# Refining a nanobody against a staphylococcal helix-turn-helix protein

The target was a helix-turn-helix domain-containing protein from Staphylococcus, and the sequence used may represent just one domain. Its binding site combined a nonpolar, largely helical surface with loops that offered exposed backbone.

Target sequence: METLNNILATNIRVAMAKENISITKLHLITGVARSSITDYRKGAVKQINLANLNKIANALNTKVSSLFLEGDSNGTNNHTTNQSGS

Starting nanobody (VHH): QVQLQESGGGLVQPGGSLRLSCSASGSISSIIIMGWYRQALGKQRELVANIASDGRASYIDSVKGRFTISRDNAKNMVYLQMNSLKPEDTAVYFCNALASIPENENLANQYWGQGTQVTVSS

Structure prediction before any mutation:
């Protein structure tokens, strides 16, 4: 789970910065506890809660699956994007 | 509740190709993401590639342009096409799935296959 937790943490931090959404704002939108959001952002989650992740992903205009793809939240990376075009 | 079975490993010369297959069964509708990990002797297990159900994929830098992960939803199969293989790709390759737990669909676990050996040697 450590590698997936780190990917998830990075993607949540990037998506929050991209959407300009603070931990407080995300808590207010989703109802997910601030401490849980902090744990997701730090890669400190012991058990992934899909109900909470769905709420977080929706607030961040992305899919839960996108949060587990390395390199960006829209599921593309340098090599894959170049191979398939833009 | 998800069962994964790998196949396709073997011995190949540098520059050669192999195709790994992973068959998923059980609660396959609960799978969020599938991927391939590898573990070389004396090293920690590392991600190689992930794929979502819609076909979007990501790769670690060392395999980009050489490896392709793909999915056949009709057969519940995930593949790793490995081209231009190098001795550094030698490892046990594991199929992985992140899926919801049947007892509590709000929670997710990782599920692993048994591993298949890939050896790249001249």
């Amino acid at each position: 789970m450590e590698t997936l937790n780190n990917i998830l943490a990075t993607n949540i931090r990037v998506a929050m910065a991209k959407e300009n959404i603070s931990i407080t704002k995300l808590h207010l939108i989703t109802g997910v506890a601030r401490s849980s959001i902090t744990d997701y952002r730090k890669g400190a989650v012991k058990q992934i809660n899909l109900a909470n992740l769905n709420k977080i992903a929706n607030a961040l205009n992305t899919k839960v699956s996108s949060l587990f793809l390395e390199g960006d939240s829209n599921g593309t990376n340098n090599h894959t994007t170049n191979q398939s075009g833009s | 509740q998800v069962q994964l079975q790998e196949s396709g490993g073997g011995l190949v010369q540098p520059g050669g190709s192999l195709r790994l297959s992973c068959s998923a069964s059980g609660s396959i509708s609960s799978i969020i993401i599938m991927g391939w990990y590898r573990q070389a002797l004396g090293k920690q297990r590392e991600l190689v590639a992930n794929i979502a159900s819609d076909g979007r994929a990501s790769y670690i830098d060392s395999v980009k342009g050489r490896f392709t992960i793909s999915r056949d939803n009709a057969k519940n199969m995930v593949y790793l096409q490995m081209n231009s293989l190098k001795p550094e790709d030698t490892a046990v390759y594991f199929c992985n799935a992140l899926a919801s737990i049947p007892e509590n669909e709000n929670l997710a676990n990782q599920y692993w296959g048994q591993g298949t050996q890939v050896t790249v040697s001249s």

The site included target Leu4, Leu50 and Phe68 in helices, and Ile48, Leu69 and Glu70 in loops. Numbering is sequential along each chain and follows no antibody scheme. All structures and changes in binding were computed, not measured. Each trial began from the best design so far, called the parent sequence.

## Trial 1: Ser100Leu

Ser100, in the binder's third complementarity-determining region (CDR3), only grazed target Leu50. The sequence containing Ser100Leu was predicted to bind far more loosely and was discarded.

The leucine rested against target Leu50, but binder Ala108 lost its backbone hydrogen bond to target Gln47. The added bulk may have disturbed the loop, although these contacts alone did not explain so large a penalty.

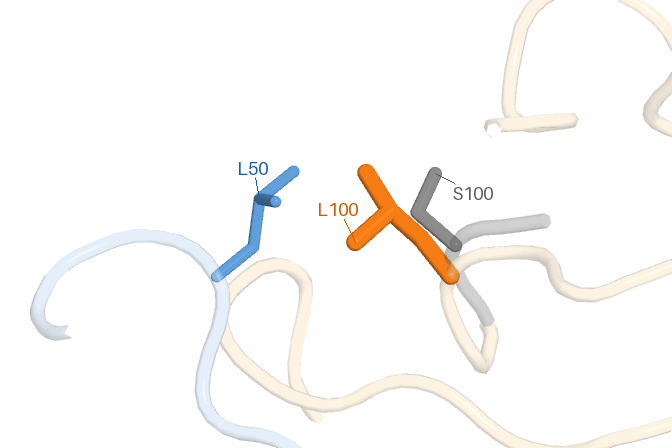
Ser100Leu beside target Leu50, with the old side chain in gray, the new one in orange and the target in blue. Only one of the repeated predictions is pictured each time, with dashes for its possible hydrogen bonds; some don't hold up in repeat predictions, and the text doesn't count them.

## Trial 2: Arg56Glu and Ala108Asp

Binder Arg56, in CDR2, hydrogen-bonded to target Ser65 and Ser66, touched Leu69 and lay near the similarly charged Lys63. Binder Ala108, in CDR3, used its backbone to bond with target Gln47 and Ile48 while nestling against Ile48 and Leu50. Checked in silico, the two acidic replacements looked like a large downgrade and were dropped.

The variant could not be placed reliably on the target. Losing the arginine's contacts or putting a charge beside nonpolar residues could each have been responsible.

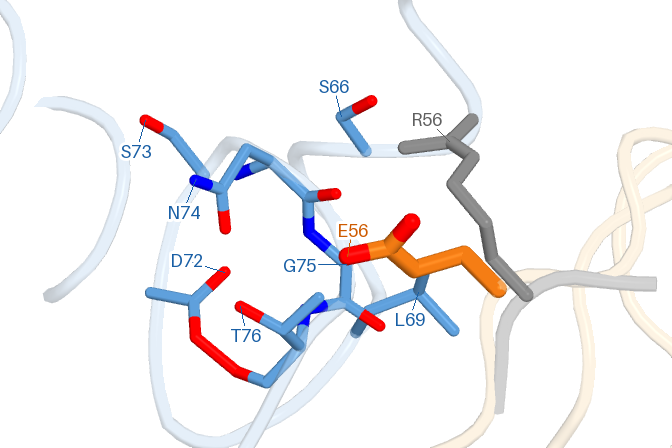
Arg56Glu, with the variant laid onto the parent's pose, near target Ser66, Leu69 and Asp72.

## Trial 3: Ala108Asn

This replacement put a neutral amide where binder Ala108 met target Gln47, Ile48 and Leu50. The modelled binder held the target more loosely, so alanine stayed.

Asparagine kept the backbone pairing with target Ile48 and added a hydrogen bond to that residue's backbone, but lost Gln47 and Leu50. Binder Asn106 also left target Ala51. The extra bond probably could not repay the loss of a snug nonpolar fit.

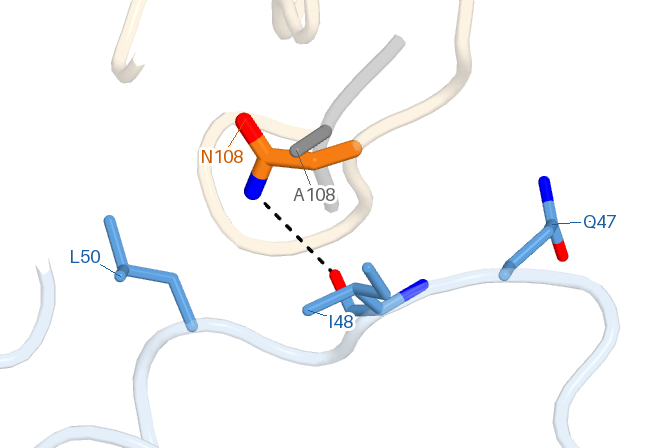
Ala108Asn with target Gln47, Ile48 and Leu50.

## Trial 4: Arg56Lys

Lysine replaced binder Arg56, preserving the positive charge of a residue that bonded to target Ser65 and Ser66 and leaned on Leu69. The predicted grip stayed about as it was, and the parent sequence was retained.

Lysine lacked those hydrogen bonds and only brushed target Leu69 and Ser73. Either the bonds were worth little, or reduced repulsion from target Lys63 offset their loss.

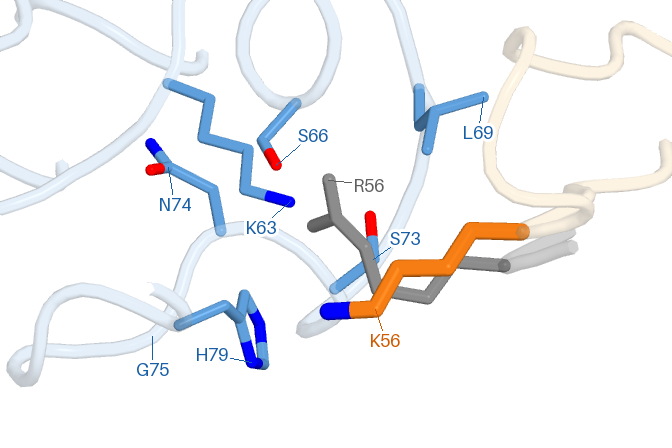
Arg56Lys with target Lys63, Ser66, Leu69 and Ser73.

## Trial 5: Ile51Val

Binder Ile51, in CDR2, made marginal contact with target Leu69. Carrying the shorter valine, the binder roughly matched the parent sequence in computed binding, and the replacement was not adopted.

Valine was equally peripheral, which probably explained the tolerance. Contacts from binder Tyr37 to target Thr3 and binder Gln110 to target Met1 disappeared without evident cost.

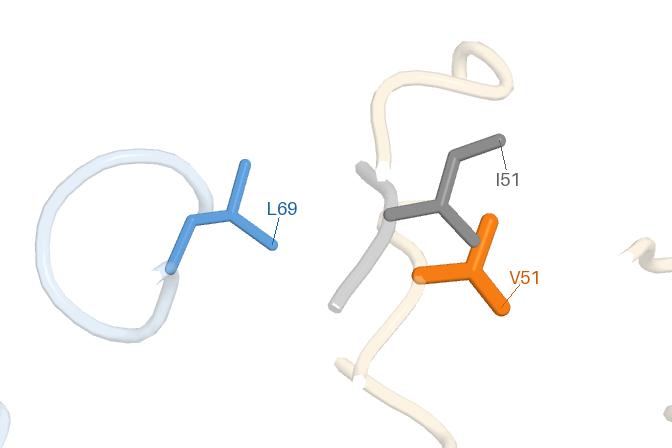
Ile51Val beside target Leu69.

## Trial 6: Ile33Tyr and Leu98Thr

Binder Ile33, in CDR1, lay against target Phe68 and Leu69, while binder Leu98, in CDR3, touched target Leu4, Ile48 and Phe68. Under Ile33Tyr and Leu98Thr, predicted affinity moved sharply downward, and neither was kept.

No dependable binding arrangement emerged. Both replacements brought hydroxyl groups and new shapes to a hydrophobic patch, plausibly spoiling the fit, but their effects could not be separated.

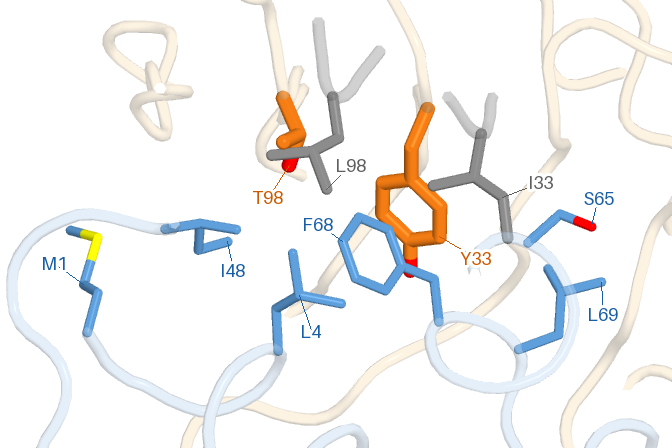
Ile33Tyr and Leu98Thr with target Leu4, Ile48, Phe68 and Leu69.

## Trial 7: Leu98Trp

Tryptophan replaced binder Leu98 amid target Leu4, Ile48 and Phe68. The resulting sequence was predicted to bind more loosely and was set aside.

The ring kept target Ile48 and Phe68 but exchanged Leu4 for Asn5. Elsewhere, binder Trp112 reached target Leu4 and binder Leu47 reached target Ile7, while contacts with target Thr3 and Ala51 and the bond to Gln47 were lost. This reshuffling suggested a side chain too large for the space.

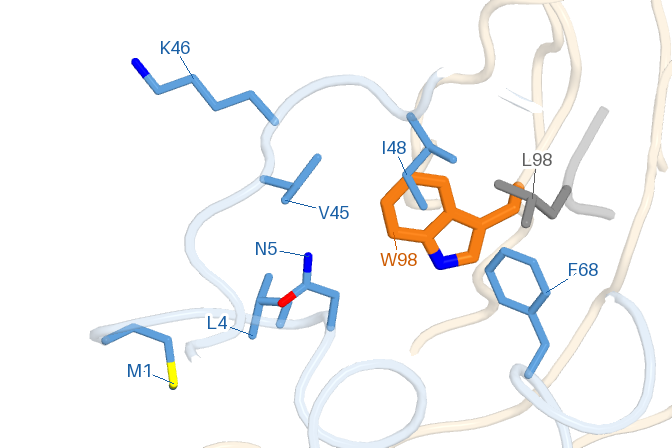
Leu98Trp among target Leu4, Asn5, Ile48 and Phe68.

## Trial 8: Ile32Trp

Binder Ile32, in CDR1, contacted target Leu50 and Ser65. Evaluated in silico, its replacement with tryptophan looked like a wash, so isoleucine remained.

Tryptophan kept target Leu50 as the binder shifted position. Binder Leu47 met target Ile7 and binder Gln110 bonded to target Asn5, but binder Ile33 left target Leu69 and the bond to target Gln47 broke. Gains and losses apparently balanced.

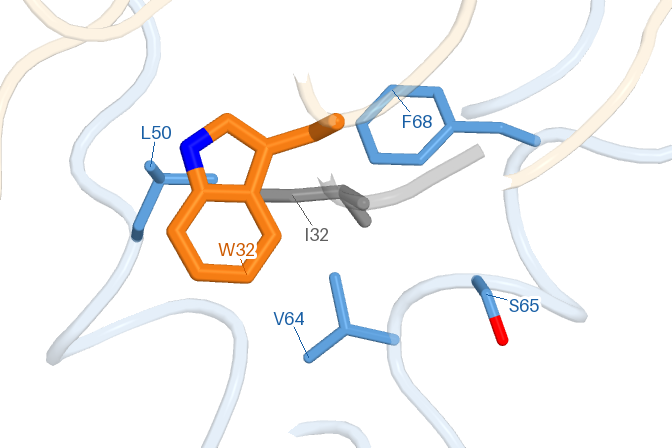
Ile32Trp with target Leu50, Val64, Ser65 and Phe68.

## Trial 9: Gly55Ser and Asn106Asp

Binder Gly55, in CDR2, had no consistent target contact. Binder Asn106, in CDR3, paired backbones with target Leu50 and touched Ala51. With both replacements, the binder was predicted to bind more tightly, and this became the parent sequence.

Ser55 only skimmed target Asn78, and Asp106 preserved the asparagine's contacts, so the contacts offered little explanation. Serine may have restrained CDR2, or aspartate may have suited the target's net positive charge, but neither was tested alone.

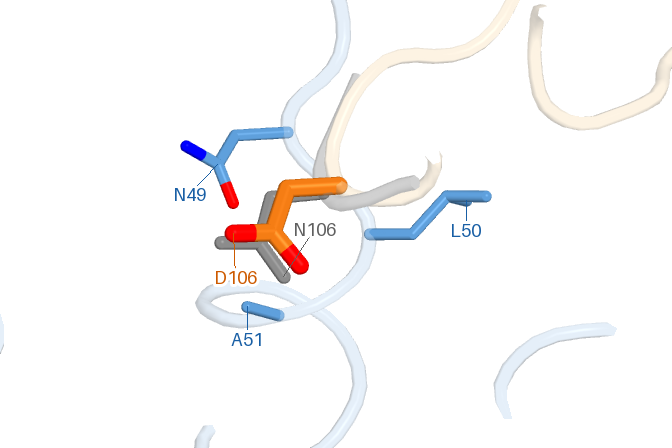
Asn106Asp with target Asn49, Leu50 and Ala51.

## Trial 10: Leu107Ile

Binder Leu107, in CDR3, rested on target Gln47 and Asn49 and was changed to its isomer, isoleucine. The computed grip tightened, and the replacement was carried forward.

Isoleucine touched the same residues. Elsewhere, binder Ser58 left target Leu69, binder Asp106 left target Ala51, and binder Ala108 lost its bond to target Gln47. Contacts therefore did not account for the gain. Isoleucine branches closer to the backbone and may have favored the extended shape that paired with the target.

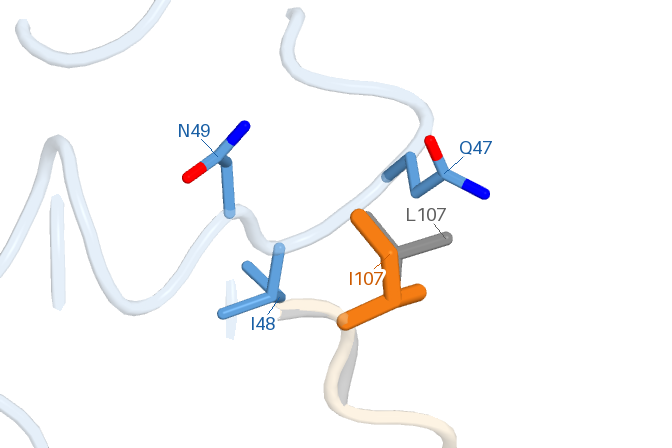
Leu107Ile with target Gln47, Ile48 and Asn49.

## Trial 11: Arg56Gly and Ile107Met

Binder Arg56 now bonded to target Ser66 and touched Leu69, while binder Ile107 met target Gln47 and Asn49. The variant carrying glycine and methionine at these respective positions fell far short of the parent sequence in predicted binding and was discarded.

Methionine kept the same partners. Glycine lost target Ser66 and scarcely reached Leu69, although binder Ser58 regained that leucine. Lost packing or greater flexibility in either loop could have contributed.

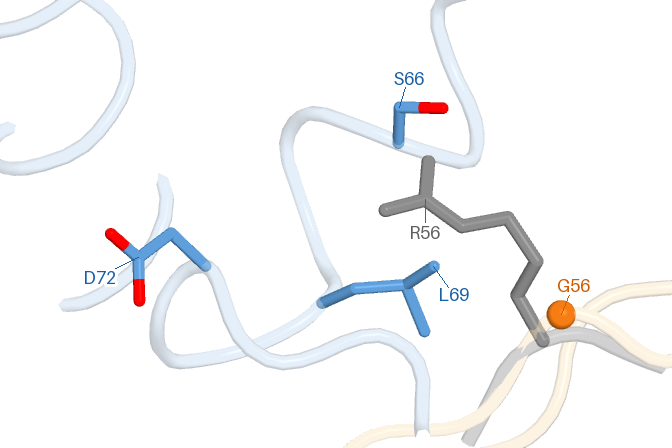
Arg56Gly near target Ser66, Leu69 and Asp72.

## Trial 12: Leu98Gly and Ile107Leu

Glycine replaced binder Leu98, then touching target Leu4 and Phe68, while binder Ile107, beside target Gln47 and Asn49, reverted to leucine. Predicted affinity dropped steeply, and the parent sequence stood.

The variant's position on the target was uncertain. Because it differed from the trial 9 design only by Leu98Gly, that replacement appeared chiefly responsible, probably by leaving a cavity in the hydrophobic interface.

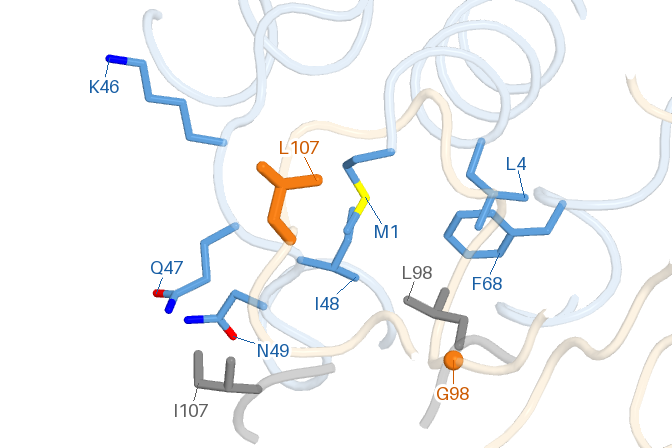
Leu98Gly and Ile107Leu, with the variant laid onto the parent's pose, near target Leu4, Gln47, Asn49 and Phe68.

## Trial 13: Ser58Gly

Binder Ser58, in CDR2, touched target Glu70 and hydrogen-bonded to its backbone. The sequence containing Ser58Gly was predicted to bind more tightly and became the parent sequence.

Glycine made only faint contact with target Leu69 and Glu70. However, binder Ile32, Leu47 and Asn50 gained packing against target Val64, Glu70 and Leu69, respectively, while binder Gln110 left target Met1. Removing the side chain may have let the surfaces settle closer, outweighing the lost hydrogen bond.

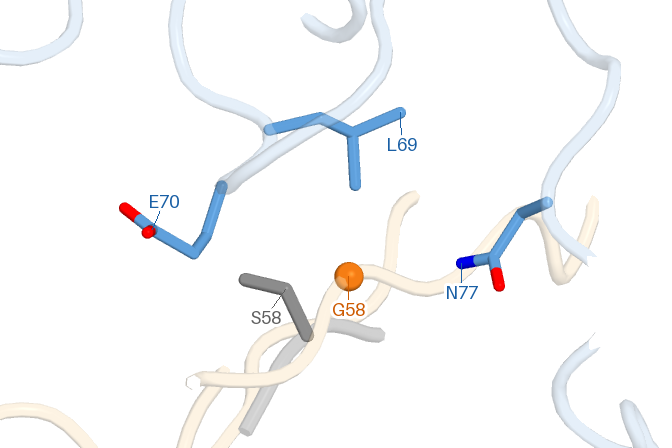
Ser58Gly with target Leu69, Glu70 and Asn77.

## Trial 14: Ala108Glu

Binder Ala108 still paired backbones with target Ile48 and fitted against Ile48 and Leu50. In silico, replacing it with glutamate looked like a major downgrade, so alanine was retained.

Glutamate preserved those contacts, but binder Ile32 lost target Val64 and binder Ile107 lost target Asn49. Shielding a charged group from water beside nonpolar residues was a likely cost. As with asparagine, a larger polar side chain seemed a poor fit.

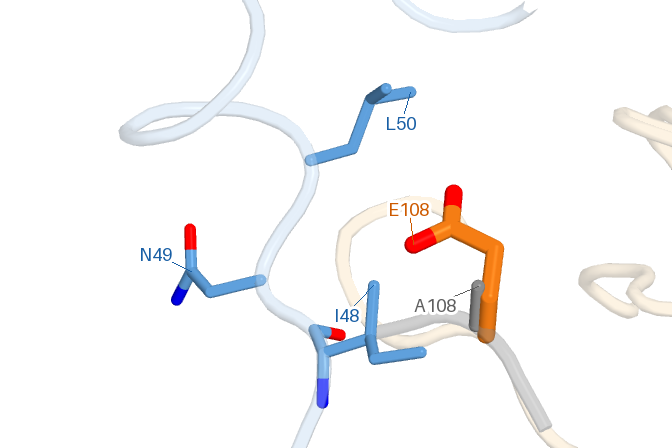
Ala108Glu with target Ile48, Asn49 and Leu50.

## Trial 15: Leu98Tyr

Tyrosine replaced binder Leu98, which touched target Leu4, Ile48 and Phe68. This binder was expected to hold the target more loosely and was not carried forward.

The ring kept target Leu4 and Phe68 but traded Ile48 for Met1. Binder Ala108 lost its backbone pairing with target Ile48, and contacts with target Val64 and Asn49 also lapsed. Like tryptophan, tyrosine probably displaced its surroundings.

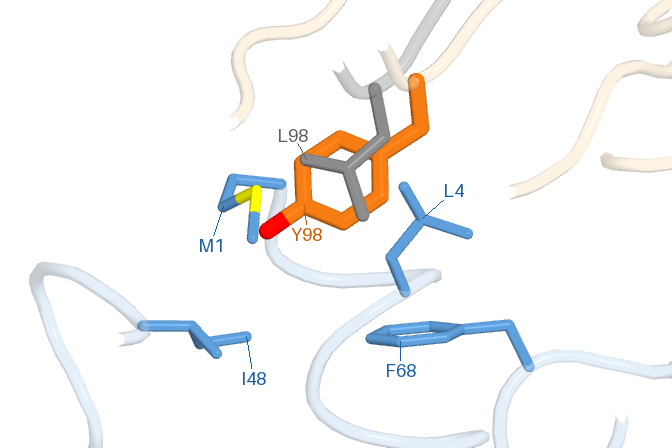
Leu98Tyr among target Met1, Leu4, Ile48 and Phe68.

## Trial 16: Asn50Leu and Tyr59Arg

In CDR2, binder Asn50 hydrogen-bonded to the backbone of target Phe68 and Glu70 and touched Leu69, while binder Tyr59 grazed target Glu70. They were replaced with leucine and arginine, respectively. The modelled grip loosened greatly, and the pair was rejected.

The binder shifted, placing its Leu50 against target Leu4 and its Arg59 in a salt bridge with target Glu2, while binder Leu98 lost target Leu4. Leucine's side chain cannot form the asparagine's hydrogen bonds, which may have removed an anchor, but the arginine could also have driven the shift.

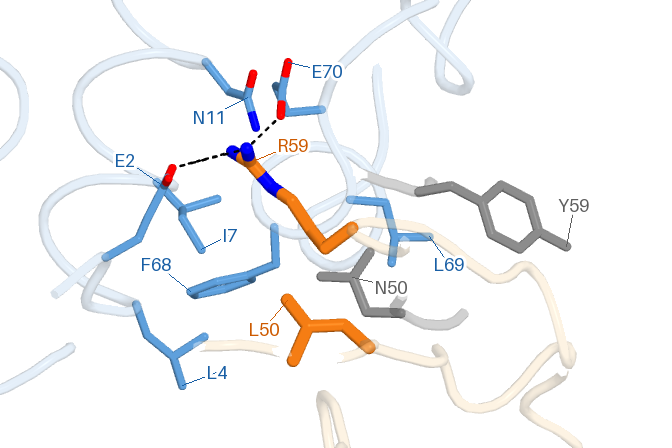
Asn50Leu and Tyr59Arg with target Glu2, Leu4, Phe68 and Glu70.

## The final design and what the target favors

The best design came from trial 13 and combined Gly55Ser, Ser58Gly, Asn106Asp and Leu107Ile. It was predicted to bind far better than the starting nanobody, with a confidently modelled interface.

Final sequence: QVQLQESGGGLVQPGGSLRLSCSASGSISSIIIMGWYRQALGKQRELVANIASDSRAGYIDSVKGRFTISRDNAKNMVYLQMNSLKPEDTAVYFCNALASIPENEDIANQYWGQGTQVTVSS

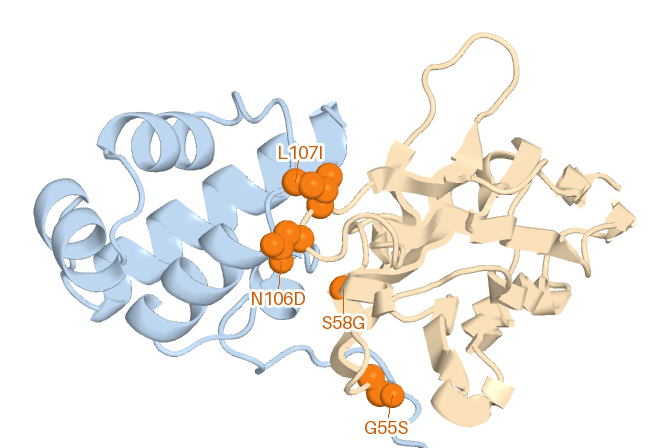
The whole final complex, with the target in pale blue, the binder in pale orange and side chains that differ from the start as orange spheres.

The predictions favored aliphatic side chains over the target's hydrophobic patch. Binder Leu98 fitted target Leu4, Ile48 and Phe68 better than glycine or large aromatic rings did. Binder Ile32 and Ile33 extended that surface, with position 32 also tolerating tryptophan.

Along CDR3, they favored backbone pairing with target Ile48 and Leu50, supported by a small nonpolar alanine at binder position 108 and a branched isoleucine at 107. Binder Asp106 and Ser55 were supported only as a pair.

In CDR2, the preferred design kept binder Asn50 bonded to the backbone of target Phe68 and Glu70, and binder Asp54 in a salt bridge with target Lys63, though neither was tested alone. Glycine suited binder position 58, and either arginine or lysine served at 56.

The predictions argued against larger polar or acidic residues at binder position 108, major size changes at 98 and leucine at 100. Overall, they favored a close fit around the existing backbone bonds over extra contacts gained through bulk.